Designing a minibinder for a tail assembly chaperone

The target is a tail assembly chaperone, with this sequence: MAAKNATPYVHIVEIEGVEKKINLKPFGSVPSGVIRRNRKNPEEGMWEIFEWGAVSEADLAVFDELPLTEVEDLFTAWQEAGQVTVGE

The starting binder has this sequence: SEIERTLREVSARIRIVWKIFFAIMRTSEGRRALLREAKRLYRRARRLLDRLADRVRGNPRLRRQWIALDQRLALARWMLEYYERELG

In silico complex, binder last:
């Protein structure tokens, strides 16, 4: 049974008057390898977390258009969404 | 509901800690003061969460929320330790 597949986190942004979506894998599923490989440079680890999380290259393309303040909002919203609603 | 309110307060503090990390990434000035504030908020969030550990034990949904926040704090600590080394 594949019943516990977590729904992607969907973040909505507006870019140049157009509403776009960024689909990210659930934040709580981030693989330990991302953390381990970037142990000495957590800033680079944070960017690799986004690369891992993006469901598709199209999601990264939208992400790449975001100013840093929007990335900040995305990261905090992504963390706050998620694992606690997936099941008991 | 007091437990759920406290869990939300932990989440809010984690959010501010990450806003501070993004501020550190954006500026060359005042990084040590920003880091000091992030450490203070982290410690407060850590203490609040630890005090709830026994109180969520009997409720699987609250326990899952607790675990998710614990993981988020571990990630914030990783970035905190990095900046402690870099900003010394």

Nothing here was tested in an assay, so every structure and every effect on binding is a model's prediction.

Does editing the binder's tryptophan 18 to isoleucine and asparagine 59 to serine strengthen or weaken the complex? It is predicted to weaken it greatly. In the starting design, Trp18 on the first helix rests against the target's Phe75, while Asn59 lies in a loop with no lasting target contact. The edited binder cannot be placed reliably on the target. Losing an aromatic contact may contribute, but either edit could be responsible. The starting design remains the parent, the best design so far and the basis for further edits.

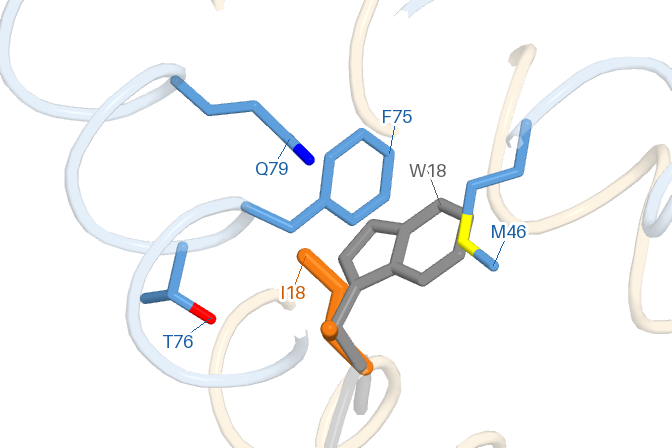
Tryptophan 18 to isoleucine near target Met46, Phe75, Thr76 and Gln79, with the old side chain gray, the new one orange and the target's residues blue. In every panel, a dashed line is a polar contact in that particular model; a bond that most other predictions lack is treated as absent in the text.

Would a design with methionine 25 to isoleucine and arginine 72 to tyrosine be predicted to bind more weakly than the parent, or more strongly? More weakly, the model predicts. On the first helix, Met25 touches target Glu43 and Met46, but isoleucine reaches only Met46. On the third helix, tyrosine trades Arg72's hydrogen bond with target Gln79 for contacts with target Phe27, Val30 and Ile49. The binder shifts, and its Lys19 loses a salt bridge to target Glu72, so the new contacts appear to cost established ones.

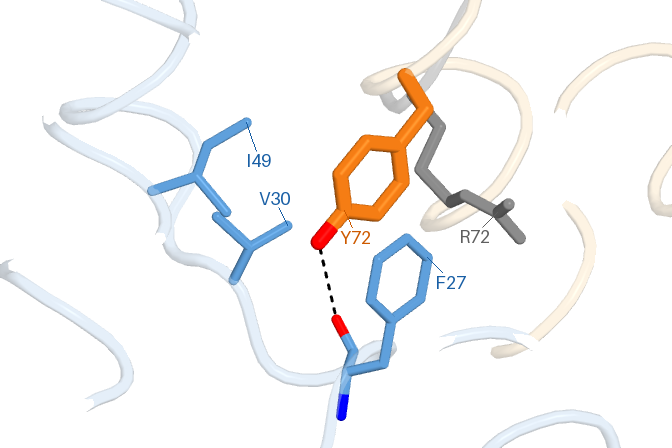
Arginine 72 to tyrosine with target Phe27, Val30 and Ile49, the old binder overlaid on the new pose.

Is serine 11 to asparagine, together with methionine 79 to phenylalanine, likely to strengthen binding? Yes, the prediction improves. Asn11, on the first helix, only grazes target Glu80 and Gln83. Phe79, on the third, lies against target Pro42 and Glu43 as methionine did, and its flat, rigid ring may suit the proline better. The binder's Arg85 also gains a hydrogen bond to the backbone of target Lys40. The credit cannot be divided, and both edits enter the new parent.

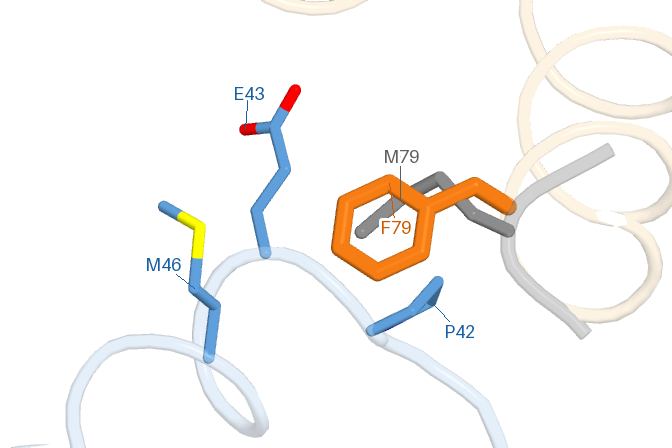
Methionine 79 to phenylalanine beside target Pro42, Glu43 and Met46.

With arginine 15 to tyrosine, is binding tightened or loosened? Loosened, by the look of the model. Arg15, on the first helix, forms a salt bridge with target Glu80. Tyrosine leans on target Thr76 but has no positive charge to offer the glutamate, which probably explains the loss. The parent keeps its arginine.

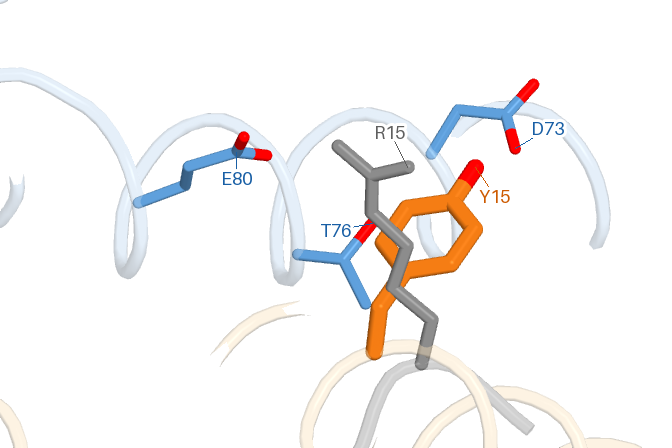
Arginine 15 to tyrosine near target Asp73, Thr76 and Glu80.

Is binding enhanced by glutamate 4 to leucine and lysine 19 to tyrosine? No, it is predicted to be essentially unaltered. Near the start of the first helix, Leu4 brushes target Val86, whereas glutamate had no steady partner. Tyr19 still lies against target Glu72 but gives up lysine's salt bridge. Either both effects are small or they cancel, and neither edit is kept.

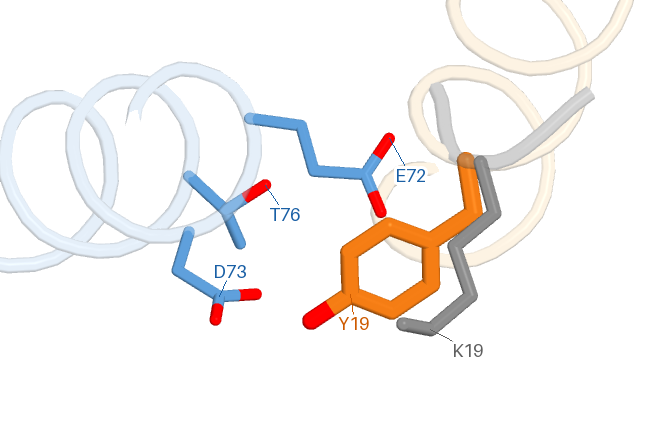
Lysine 19 to tyrosine near target Glu72, Asp73 and Thr76.

How does a design with arginine 61 to isoleucine and phenylalanine 79 to alanine compare with the parent in affinity? Its predicted affinity falls far short. Both positions are on the third helix, where Arg61 touches target Val84 and Phe79 covers target Pro42 and Glu43. After the edits the model finds no dependable arrangement for the complex. Alanine is probably too small to replace the ring, though the edit at 61 may share the blame.

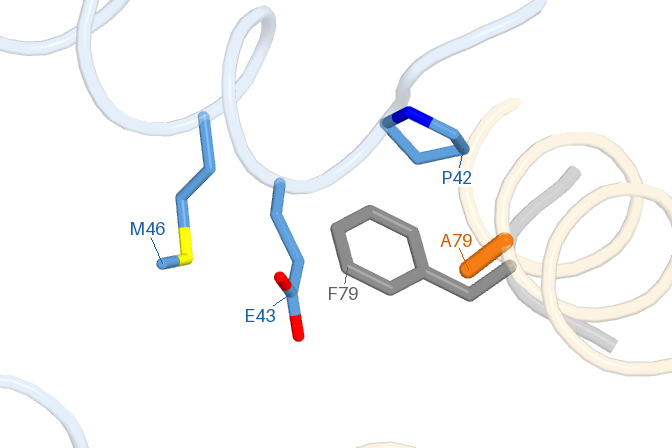
Phenylalanine 79 to alanine beside target Pro42, Glu43 and Met46.

Do arginine 72 to methionine and phenylalanine 79 to serine strengthen or weaken the complex? They weaken it sharply in the prediction. The parent's Arg72 hydrogen-bonds to target Gln79 and Gln83 and pairs with the charge of target Glu80. Methionine cannot reproduce that network, and serine leaves little at position 79 to cover target Pro42. Both losses could matter, but the binder's placement is too uncertain to read new contacts.

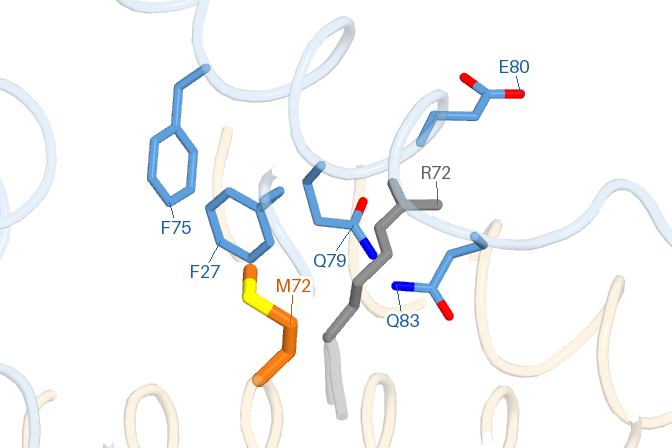
Arginine 72 to methionine among target Phe27, Phe75, Gln79, Glu80 and Gln83.

Would glutamate 4 to alanine with glutamine 65 to leucine give weaker or stronger predicted binding than the parent? Stronger, according to the model. Ala4 now touches target Val86. On the third helix, Leu65 gives up glutamine's hydrogen bond to the backbone of target Val84 and settles against target Gln83 and Val86. The binder's Asn11 and Arg61 gain hydrogen bonds to target Gln83 and the Thr85 backbone, respectively. Nonpolar side chains around the valine may help hold the target's tail in place. This pair is carried into the new parent.

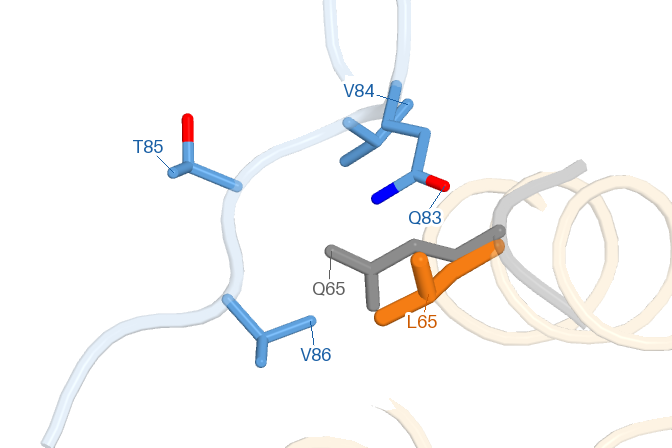
Glutamine 65 to leucine beside target Gln83, Val84, Thr85 and Val86.

Is arginine 15 to asparagine, with phenylalanine 22 to isoleucine, likely to strengthen binding? No, it is predicted to weaken it greatly. Phe22, on the first helix, normally nestles among target Met46, Leu68, Val71, Glu72 and Phe75. The binder shifts, leaving Ile22 against target Thr76 instead, while Asn15 touches target Gln83 and cannot replace the salt bridge to Glu80. Removing both a hydrophobic anchor and a charge pair plausibly lets the helix slide.

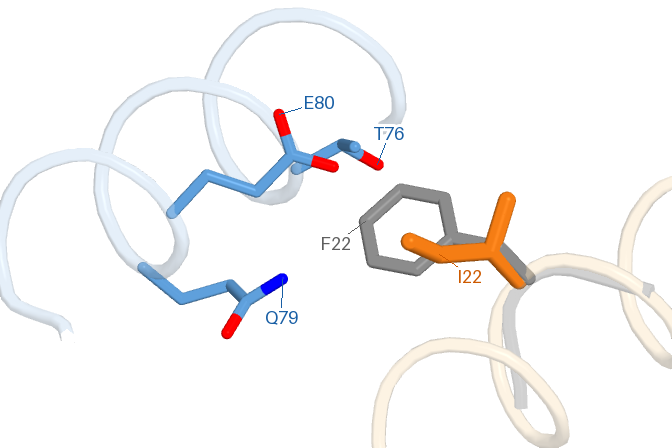
Phenylalanine 22 to isoleucine with target Thr76, Gln79 and Glu80, the old binder overlaid on the new pose.

With tryptophan 18 to isoleucine and leucine 65 to tyrosine, is binding tightened or loosened? Seemingly neither, as modelled. Ile18 only skims target Phe75, Thr76 and Gln79, while the larger Tyr65 stretches along the target's tail from Gln83 to Val86. Broader contact there may offset the missing tryptophan. The same edit at 18 appeared in the first design, so its cost evidently depends on the rest of the binder. The parent is unchanged.

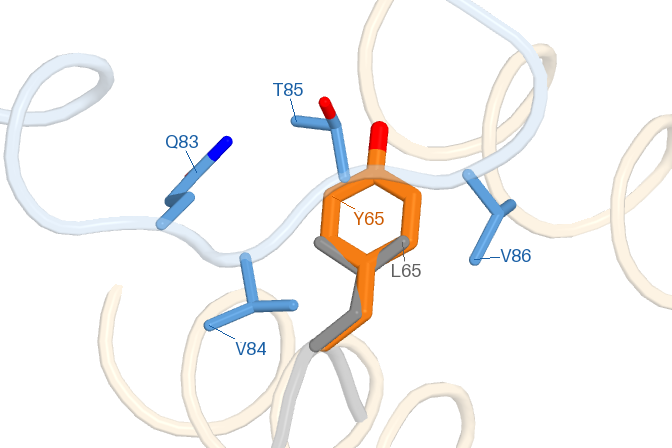
Leucine 65 to tyrosine beside target Gln83, Val84, Thr85 and Val86.

Is binding enhanced by leucine 62 to lysine? Yes, it is predicted to be enhanced. This third-helix position touches target Val86 before and after, since lysine's long carbon chain can also lie against a valine. Its positive charge may suit the nearby target Glu88, but no salt bridge appears, and the contacts do not explain the gain. Lys62 joins the parent.

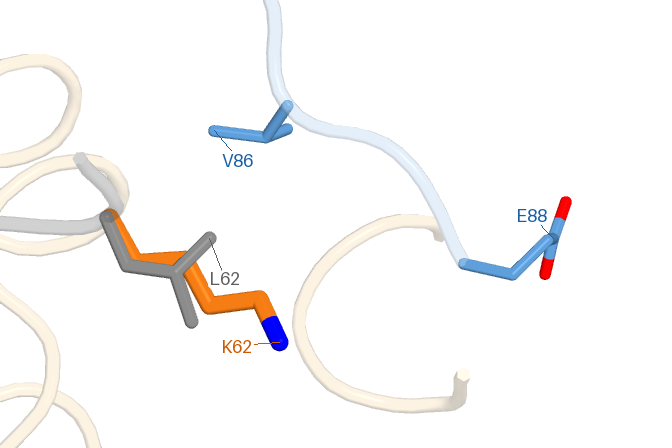
Leucine 62 to lysine near target Val86 and Glu88.

How does the design with arginine 8 to asparagine compare with the parent in affinity? The two match closely in the prediction. Arg8, on the first helix, has only glancing contact with target Val86, Gly87 and Glu88, whereas asparagine hydrogen-bonds to Glu88. A bond to an exposed chain end may be worth little, because water competes for it. The edit is not kept.

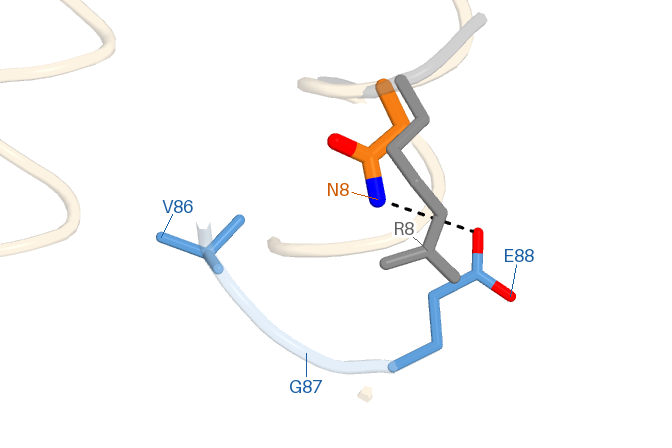
Arginine 8 to asparagine near target Val86, Gly87 and Glu88.

Does phenylalanine 79 to glutamine strengthen or weaken the complex? It weakens the modelled complex greatly. In this parent, Phe79 spans target Pro42, Glu43 and Met46, while glutamine retains only Pro42. This edit stands alone, so the loss belongs to position 79. A large nonpolar side chain seems necessary here, which also fits the results with alanine and serine.

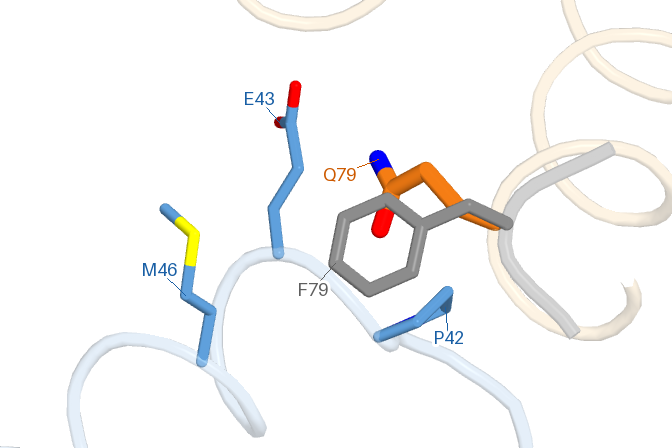
Phenylalanine 79 to glutamine beside target Pro42, Glu43 and Met46.

Would a design with arginine 15 to lysine and tyrosine 83 to asparagine be expected to bind more weakly than the parent, or more strongly? Much more weakly, going by the prediction. Lys15 preserves the contact with target Thr76 and the salt bridge to Glu80, although the binder's Arg72 loses its own bridge to that glutamate. On the third helix, Tyr83 lies against target Glu43 and hydrogen-bonds to it, but the shorter asparagine makes no lasting contact. That makes position 83 the likelier cause, without clearing the lysine.

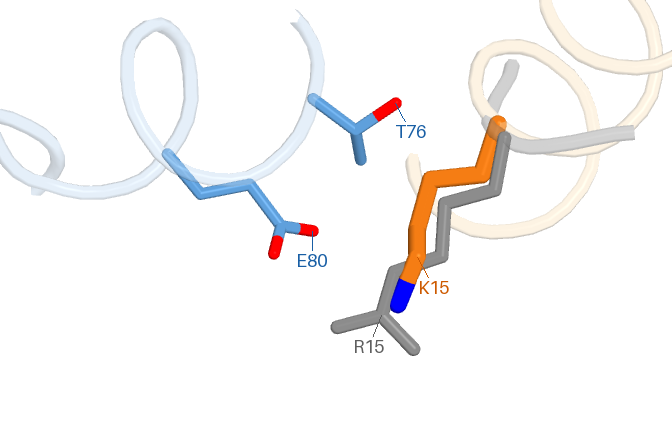
Arginine 15 to lysine near target Thr76 and Glu80.

Is alanine 23 to glutamine likely to strengthen binding? No, it is predicted to be neutral. Position 23 follows the well-packed Phe22 on the first helix, yet neither side chain engages the target. Glutamine apparently has nothing to bond with across the interface, and the parent keeps alanine.

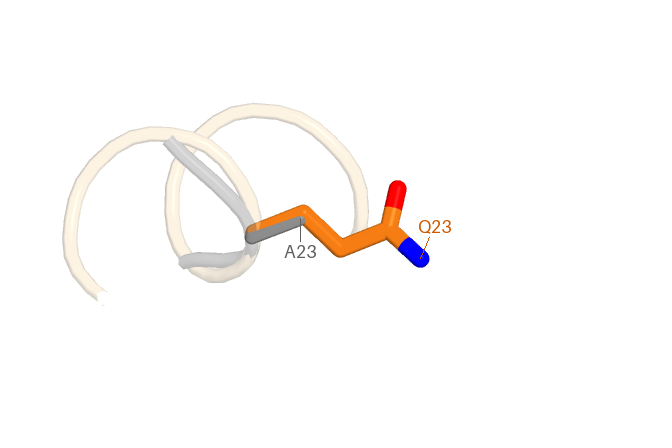
Alanine 23 to glutamine, with no target residue close enough to be drawn.

With leucine 69 to methionine, is binding tightened or loosened? Loosened, the model suggests. Either side chain at this third-helix position only brushes target Gln83. Elsewhere, the binder's Asn11 loses its hydrogen bond to Gln83, and Arg61 loses its bond to the target's Thr85 backbone. Leucine may support the shape that holds the tail, making the effect indirect. It stays in the parent.

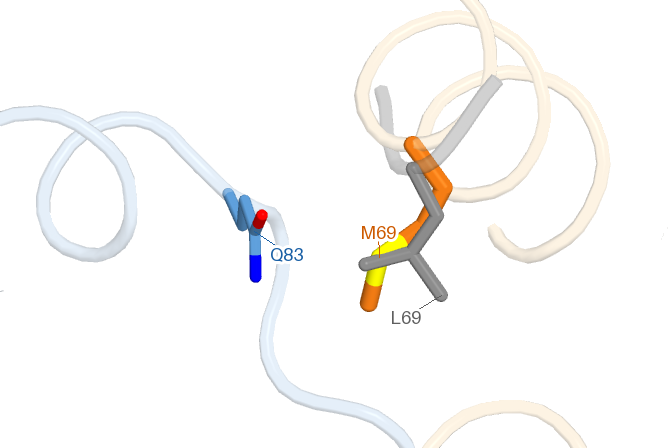
Leucine 69 to methionine near target Gln83.

Is binding enhanced by alanine 4 to glycine and leucine 75 to arginine? No, it is predicted to be greatly diminished. Gly4, like alanine here, only just reaches the target's tail. On the third helix, Leu75 sits against target Phe27 and Phe75. Arginine keeps Phe27 but loses Phe75, and hydrogen-bonds to target Gln79 while the binder's Arg72 loses that partner. A charge in this nonpolar patch is probably costly, though glycine may also loosen the first helix. Neither edit is kept.

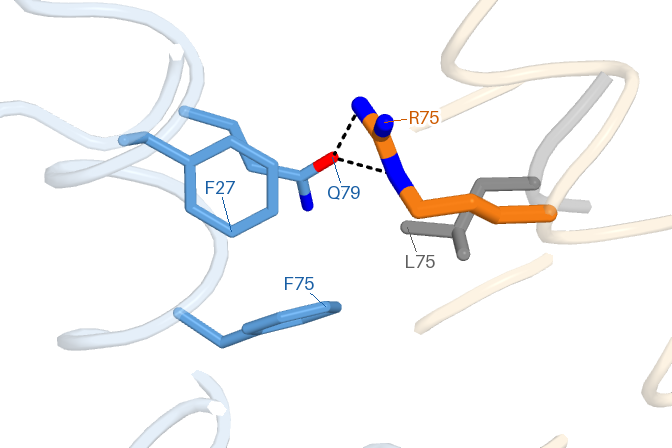
Leucine 75 to arginine among target Phe27, Phe75 and Gln79.

The best design overall carries glutamate 4 to alanine, serine 11 to asparagine, leucine 62 to lysine, glutamine 65 to leucine and methionine 79 to phenylalanine. It is predicted to bind far better than the starting design, and the model is confident of its interface.

Its sequence is: SEIARTLREVNARIRIVWKIFFAIMRTSEGRRALLREAKRLYRRARRLLDRLADRVRGNPRKRRLWIALDQRLALARWFLEYYERELG

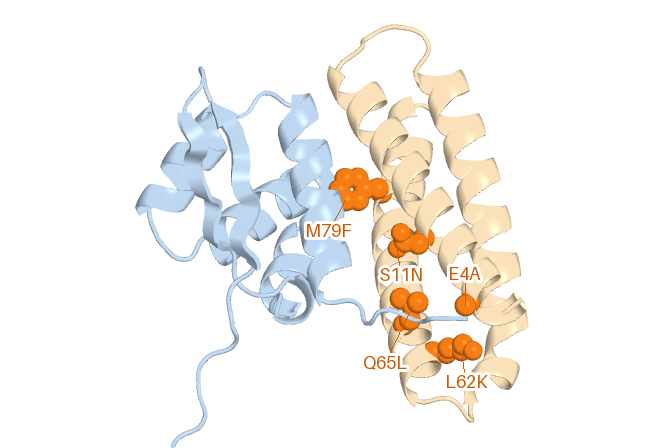
The whole final complex, with the target pale blue, the binder pale orange and the side chains that differ from the start as orange spheres.

The predictions favor a binder whose first and third helices present a large nonpolar core. Phe79 over target Pro42, Glu43 and Met46 has the clearest support. Phe22 against the patch around target Leu68 and Val71, and Leu75 against target Phe27 and Phe75, also look important, though each was changed only alongside another edit. Trp78 and Tyr82 pack around target Pro42, but were never varied.

Around that core, the predictions favor long polar side chains: Arg15 and Arg72 facing target Glu80 and its neighboring glutamines, and Tyr83 reaching target Glu43. At the target's tail they favor Ala4, Leu65 and Lys62 around Val86, with Leu69 retained nearby. They argue against small or polar residues at 79, removing the positive charge at 15, placing a charge at 75, and trading established contacts for new ones that shift the binder.